# A minibinder for a winged helix-turn-helix regulator

The target is a winged helix-turn-helix transcriptional regulator from Candidatus Heimdallarchaeota.

Target sequence: MSQKDKRKEEKHQPREEITLSDPCTVAIIFHEKKGLILRLLIEKEMTIIELKHATGMNPGTIKRHLDDLLKCDLIRISKEKLSEYSIVMKYYRAVAKKFNFDITWSGK

Starting binder: NRLMSKAFRIARKIAKILQKLIASESGKYSVELFQEPDGSARIDIARSDGSPDIVFVMRIREADDQ

Predicted starting complex, target first:
């Protein structure tokens, strides 16, 4: 295995815990569907098709939510593989098993 | 009122929202709300069925502006 492949595998492993204070990431918890997708991806890596089966949402909506989660660094693409029809299948995974959110509120 | 911080009052509203958002997941998660001695608040979302792992912790505190 090359050194690059080892680093990719290390990046695919979720951390035990991370701490976040960015408002973007806090807003995800309040979004019903994005929060649900994140919690599913804490449990295991999943493709869009698997998320469709678990949530009942259409794939386009799931893709939009995944893109938002990627932008907030809450998930990553954990692996890609080719299907038997040569379509790239992306697997997504939460970056951590536990998420701590620190919120500082101006008291007004 | 002086026993409950502003952060805790805000956190209580947030915890009610989170409870509603996860209610459809068949009791898989529970939401717990705490007031910390320093006046901050903590909300835990934990698995409730034989797996006590906490998956989300939210800590809310007031800014230290003077």
């Amino acid at each position: 295995m090359s050194q690059k492949d080892k680093r990719k595998e290390e990046k695919h492993q979720p951390r035990e815990e991370i701490t976040l204070s960015d408002p973007c990431t806090v807003a995800i918890i309040f979004h019903e569907k994005k929060g649900l997708i994140l919690r599913l991806l804490i449990e295991k890596e999943m493709t869009i098709i698997e998320l469709k089966h678990a949530t009942g949402m259409n794939p386009g909506t799931i893709k939009r939510h995944l893109d938002d989660l990627l932008k907030c660094d809450l998930i990553r693409i954990s692996k890609e593989k080719l299907s038997e029809y040569s379509i790239v299948m992306k697997y997504y995974r939460a970056v951590a098993k536990k998420f701590n959110f620190d919120i500082t509120w101006s008291g007004k | 009122n002086r026993l409950m911080s502003k952060a805790f009052r805000i956190a209580r509203k947030i915890a009610k929202i989170l409870q509603k958002l996860i209610a459809s997941e068949s009791g898989k998660y529970s939401v717990e709300l705490f007031q910390e001695p320093d006046g901050s608040a903590r909300i835990d979302i934990a698995r409730s069925d034989g797996s006590p792992d906490i998956v989300f912790v939210m800590r809310i505190r007031e800014a230290d502006d003077q």

All structures and effects described here are computed by a prediction model, and real binding may differ.

## The binder's third strand and its neighbours

The first mutant combines p.Phe56Ile and p.Val57Thr, and predicted binding is reduced relative to the starting binder, which serves as the baseline. Both residues lie in the binder's third strand. Phe56 rests among target Ile29, Leu38, Arg39, Ile42, Phe99 and Phe101, while Val57 touches target Asn100 and forms backbone hydrogen bonds with Phe99 and Phe101. The mutant cannot be placed reliably on the target. Isoleucine may underfill this largely hydrophobic site, but the two changes cannot be judged separately here.

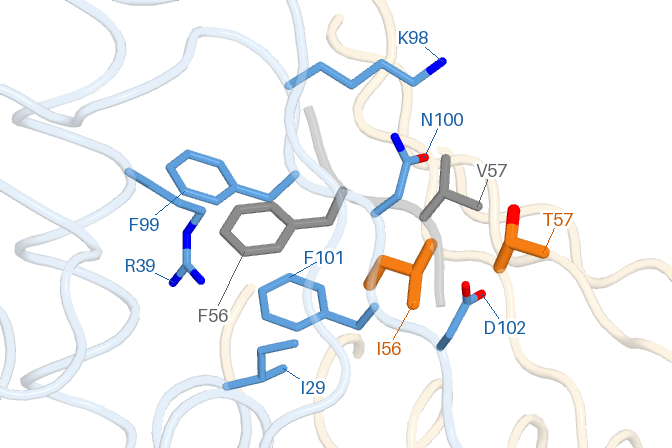
The p.Phe56Ile and p.Val57Thr mutant, laid onto the baseline pose near target Ile29, Phe99 and Phe101, with old side chains gray, new ones orange and target residues blue. Each close-up shows one of several predicted models, with close polar atoms joined by dashes; the text counts only contacts that most of the models share.

With p.Leu21Arg, in the binder's helix, predicted binding is essentially unchanged. Leucine lies against target Phe30 and Glu32. Arginine keeps the Glu32 contact and hydrogen-bonds to the Phe30 backbone, while binder Lys6 and Glu62 come to touch target Trp105. The polar contact may simply offset the lost hydrophobic one, and the baseline keeps leucine.

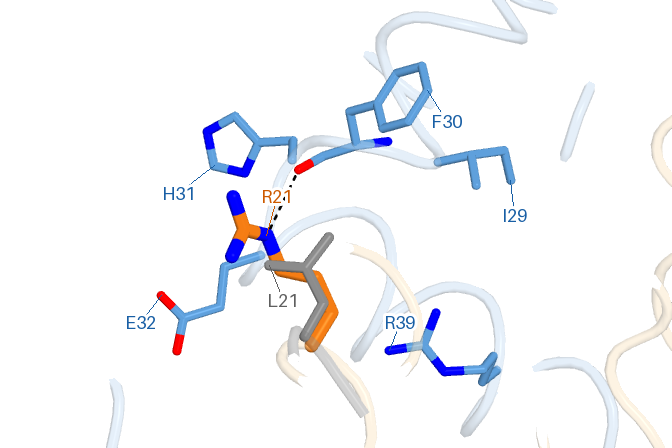
The p.Leu21Arg change beside target Phe30 and Glu32.

Predicted affinity decreases with p.Arg61Phe, further along the strand. Arg61 forms backbone hydrogen bonds with target Ile103 and Trp105, and the mutant has no dependable binding geometry. Phenylalanine has the same backbone groups to offer, so the contacts do not explain the loss.

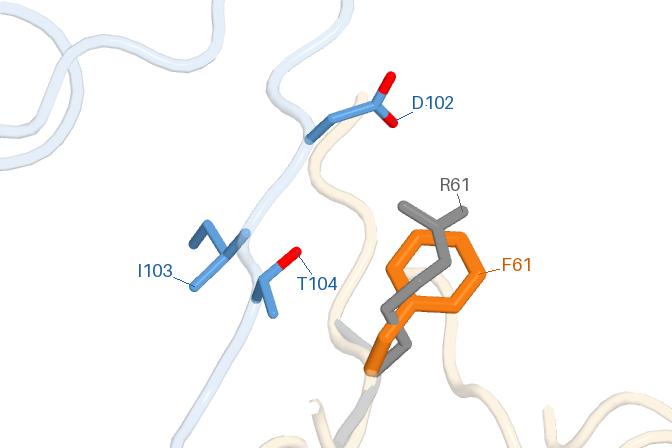
The p.Arg61Phe mutant, laid onto the baseline pose near target Asp102, Ile103 and Thr104.

Pairing p.Glu25Leu with p.Ile54Pro reduces predicted binding. Glu25, in a binder loop, touches target Leu36 and forms a salt bridge with Arg39, and binder Ile54 meets target Lys98. The mutant's placement is uncertain, and either change could be responsible. Leucine has no charge for the salt bridge, and proline, which lacks a backbone amide hydrogen, often disrupts strands.

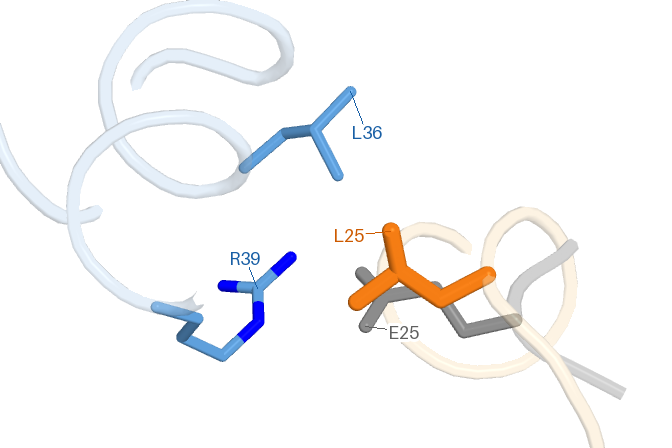
The p.Glu25Leu change near target Leu36 and Arg39.

For p.Leu18Val together with p.Phe56Trp, predicted affinity decreases. Leu18, in the binder's helix, only grazes target Ile29, whereas Phe56 is surrounded by target side chains. No trustworthy complex emerges. The larger tryptophan ring may fit poorly, or valine, which is less suited to helices than leucine, may unsettle the binder.

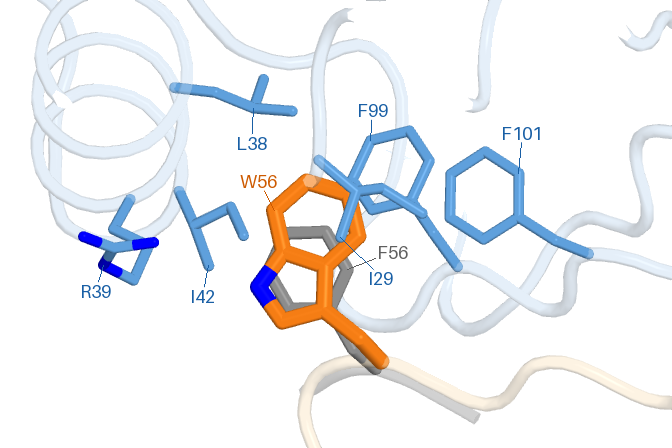
The p.Phe56Trp change among target Ile29, Leu38, Arg39, Ile42, Phe99 and Phe101.

The mutant carrying p.Ile17Val and p.Phe56Met shows reduced predicted binding, with an unresolved position on the target. Binder Ile17 makes only slight contact with target Phe30, while methionine replaces the well-enclosed ring at 56 with a flexible chain. This pose may favor the shape of phenylalanine, although each replacement so far has come with a second change.

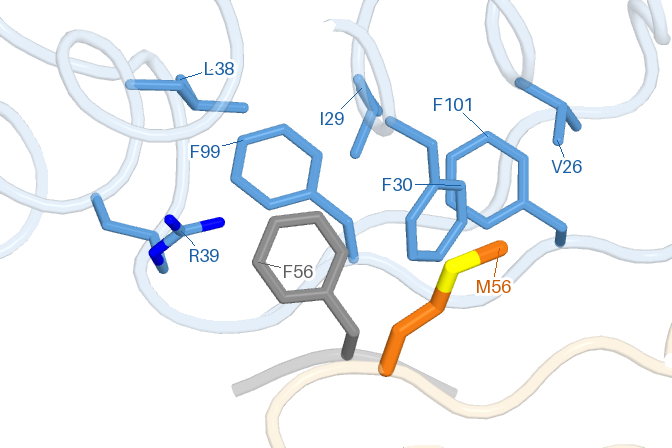
The p.Phe56Met change near target Ile29, Phe30, Phe99 and Phe101.

When p.Ile10Leu accompanies p.Glu25Ala, predicted affinity decreases and the model finds no convincing arrangement. In the baseline, Ile10 in the binder's helix leans on target Trp105. Leucine keeps its hydrophobic character, whereas alanine at 25 cannot form the salt bridge with target Arg39. The lost charge is a plausible cause, though it is not isolated.

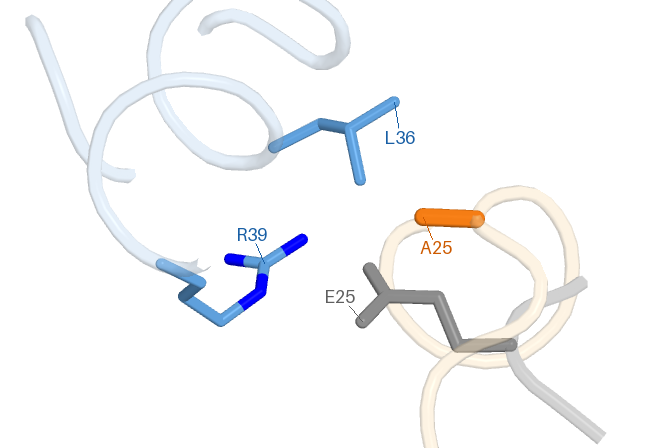
The p.Glu25Ala change, with the mutant laid onto the baseline pose near target Leu36 and Arg39.

## Around target Phe30 and Trp105

With p.Ile14Leu and p.Ile60Met, predicted affinity increases greatly. In the binder's helix, Leu14 meets target Phe30 just as isoleucine does. In the strand, Ile60 touches target Ile103, and the longer Met60 reaches both Ile103 and Trp105. Elsewhere, binder Ile22 gains contact with target Arg39 and binder Glu62 with Trp105, while binder Val57 loses its contact with Asn100.

Methionine's flexible side chain can mould itself against an aromatic ring, and leucine is well suited to a helix. Either may contribute, so the credit belongs to the pair. This mutant becomes the baseline.

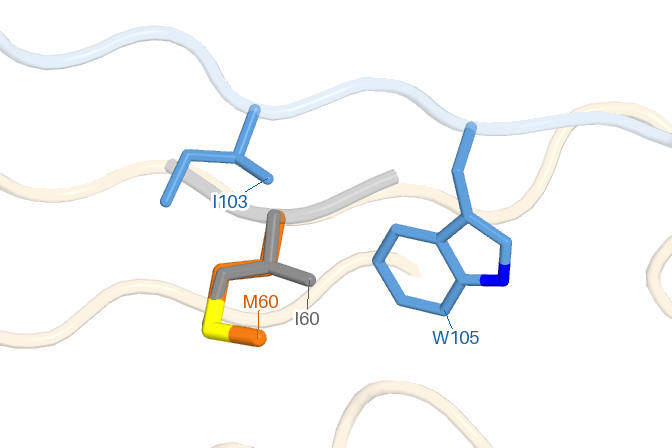
The p.Ile60Met change beside target Ile103 and Trp105.

Adding p.Leu14Val and p.Arg59Lys sharply reduces predicted binding and leaves the binder's placement in doubt. Leu14 covers target Phe30, and Arg59 makes backbone hydrogen bonds with target Phe101 and Ile103. Lysine retains both the charge and the backbone groups, which points to the shorter valine falling short of Phe30. An effect of lysine cannot be excluded, however.

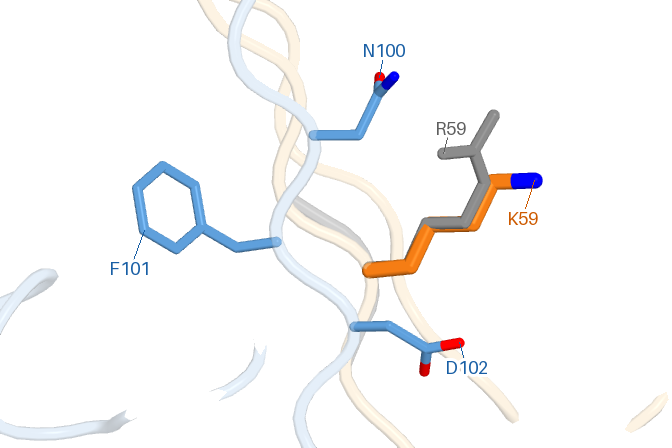
The p.Arg59Lys change near target Asn100, Phe101 and Asp102.

The combination of p.Glu25Gln and p.Ala63Val decreases predicted affinity. Gln25 still touches target Leu36, but its link to Arg39 is a hydrogen bond instead of a salt bridge. Val63, in the binder's tail, keeps alanine's backbone bond to target Trp105 and adds contact with Thr104. Every mutant that removes the charge at 25 fares worse, which suggests that the salt bridge matters, though none tests it alone.

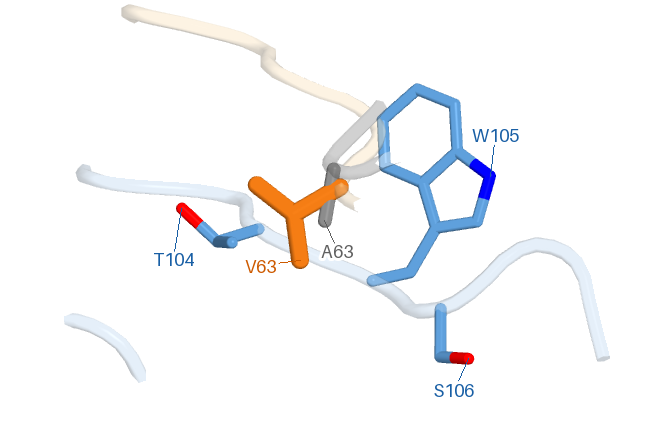
The p.Ala63Val change beside target Thr104, Trp105 and Ser106.

## The start of the strand, near target Ile42

Predicted binding is greatly improved by p.Asp53Ile. Aspartate has no persistent contact with the target. Isoleucine nestles against target Arg39 and Ile42 and forms a backbone hydrogen bond with Phe99. Its branched, nonpolar side chain favors a strand and probably suits Ile42 and the aliphatic stem of Arg39 better than a short carboxylate does.

The pose also shifts, and the strand pairing slides by two residues: binder Val55 now bonds to target Phe99 and Phe101, as Val57 did before. Binder Pro52 takes over the Lys98 contact from Ile54, which moves against target Ile29 and Ile42. Binder Val55 leaves Ile42, and Phe56 leaves Leu38. The gain may therefore reflect the whole rearrangement, and this mutant is the new baseline.

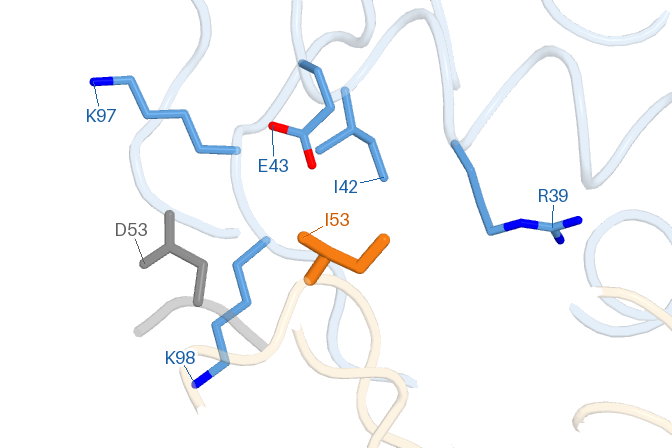
The p.Asp53Ile change near target Arg39, Ile42 and Lys98, with the previous binder laid onto the new pose.

## Along the helix and strand

After p.Ile17Arg, predicted binding is about the same. Isoleucine only brushes target Phe30, and arginine makes fuller contact with the ring. That contact brings no evident benefit, perhaps because the position is peripheral, and Ile17 stays.

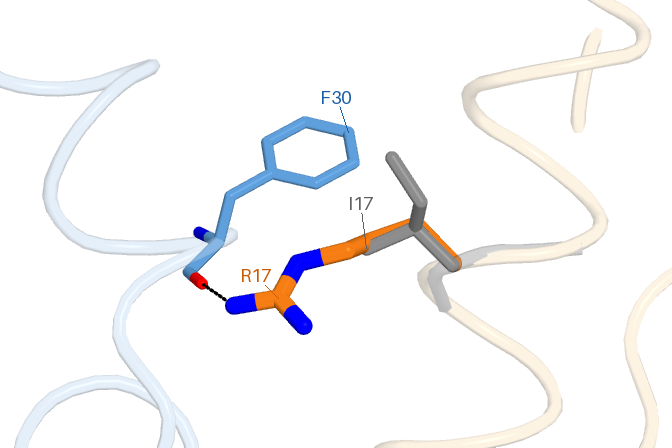
The p.Ile17Arg change beside target Phe30.

Shortening a side chain in the binder's tail with p.Glu62Asp leaves predicted affinity effectively unchanged. In this pose Glu62 has no lasting target contact, and aspartate just skims target Gly107. Binder Ala7 loses contact with target Trp105, and binder Tyr29 loses its hydrogen bond to the Arg39 backbone, without apparent cost. The baseline retains glutamate.

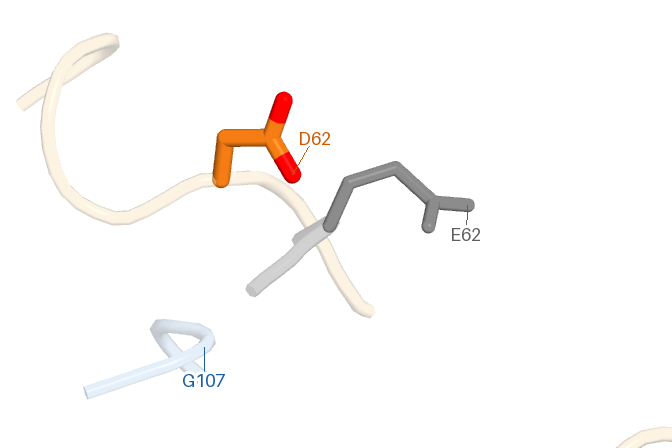
The p.Glu62Asp change near target Gly107, with the previous binder laid onto the new pose.

Predicted binding is also little changed by p.Phe56Val, which is not carried forward. Phe56 now touches target Ile29, Phe30, Phe101 and Ile103. Valine keeps only Ile103, and binder Ala7 again parts from Trp105. The tolerance may follow from the shifted pose, in which binder Ile53 and Ile54 cover much of the ring's former site. A position's importance can depend on the pose around it.

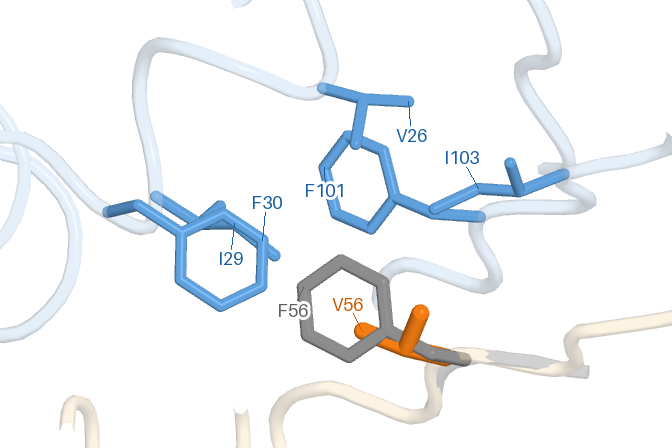
The p.Phe56Val change near target Ile29, Phe30, Phe101 and Ile103.

On its own, p.Val57Thr leaves predicted binding unchanged to any meaningful degree. Threonine, branched like valine, preserves the backbone hydrogen bonds to target Phe101 and Ile103, although binder Tyr29 loses its bond to the Arg39 backbone. Position 57 appears to work mainly through its main chain, and valine is kept. Because the pose has moved, this does not settle which change impairs the first mutant.

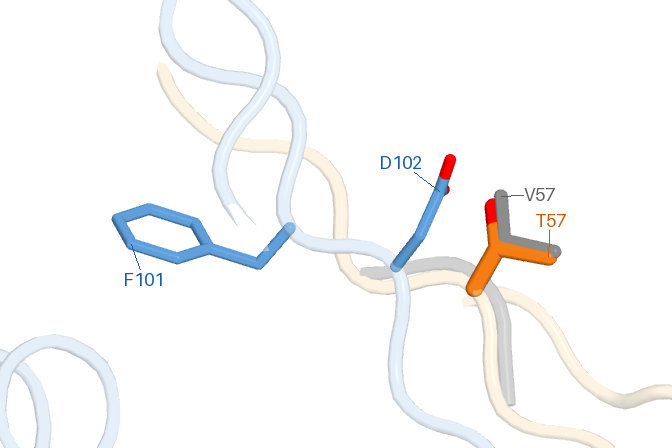
The p.Val57Thr change near target Phe101 and Asp102.

## The loop facing target Arg39 and Glu43

With p.Tyr29Asp, predicted affinity decreases steeply. Binder Tyr29 lies against target Arg39 and hydrogen-bonds both to its backbone and to Glu43. Aspartate exchanges all of this for a salt bridge with Arg39. Binder Ile54 gains contact with Arg39, but binder Lys28 loses target Glu43 and binder Met58 loses Trp105.

Other mutants shed the bond to the Arg39 backbone without penalty, so the ring contact and the Glu43 bond are likelier to matter. A negative charge near Glu43 may also be unfavorable. The new salt bridge does not compensate, and tyrosine remains.

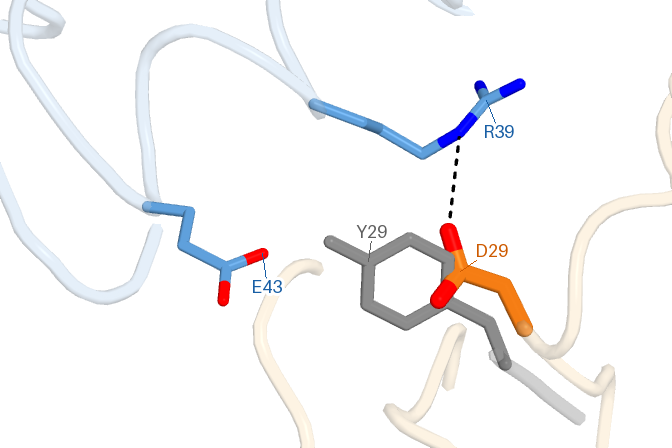
The p.Tyr29Asp change beside target Arg39 and Glu43.

## The interface as a whole

The best design carries p.Ile14Leu, p.Asp53Ile and p.Ile60Met. Its predicted binding is greatly improved over the starting binder, and its interface is modelled with confidence.

Final binder: NRLMSKAFRIARKLAKILQKLIASESGKYSVELFQEPDGSARIDIARSDGSPIIVFVMRMREADDQ

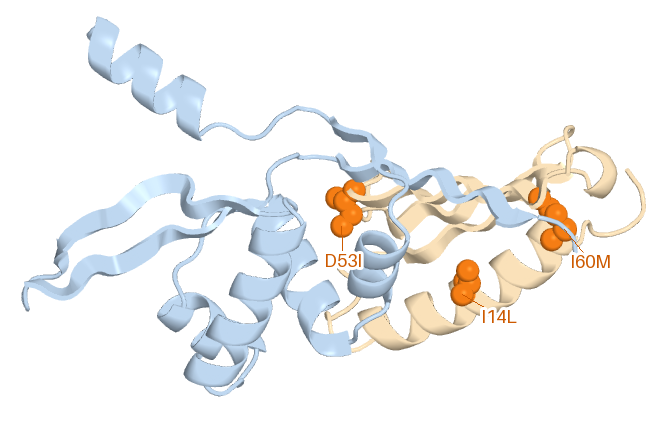
The final complex, with the target pale blue, the binder pale orange and side chains that differ from the start shown as orange spheres.

The predictions favor a binder that pairs with the target's strand, with binder residues 53, 55, 57, 59 and 61 making backbone hydrogen bonds from target Phe99 to Gly107. Hydrophobic side chains accompany this pairing: binder Ile53 and Ile54 near target Ile42, and Met58 and Met60 against Trp105. The binder's helix covers target Phe30, with leucine at 14 favored in combination with Met60. Around target Arg39 and Glu43, the preferred binder residues are tyrosine at 29 and, less certainly, a negatively charged glutamate at 25, while Arg47 supplies a salt bridge to Glu43.

Binder positions 17, 56, 57 and 62 tolerate the replacements tested in the final pose, and 21 accepts arginine in the starting pose. The predictions argue against aspartate at 29 or 53 and, in the starting pose, phenylalanine at 61. On the weaker evidence of paired changes, they also discourage valine at 14, proline at 54 and removal of the charge at 25.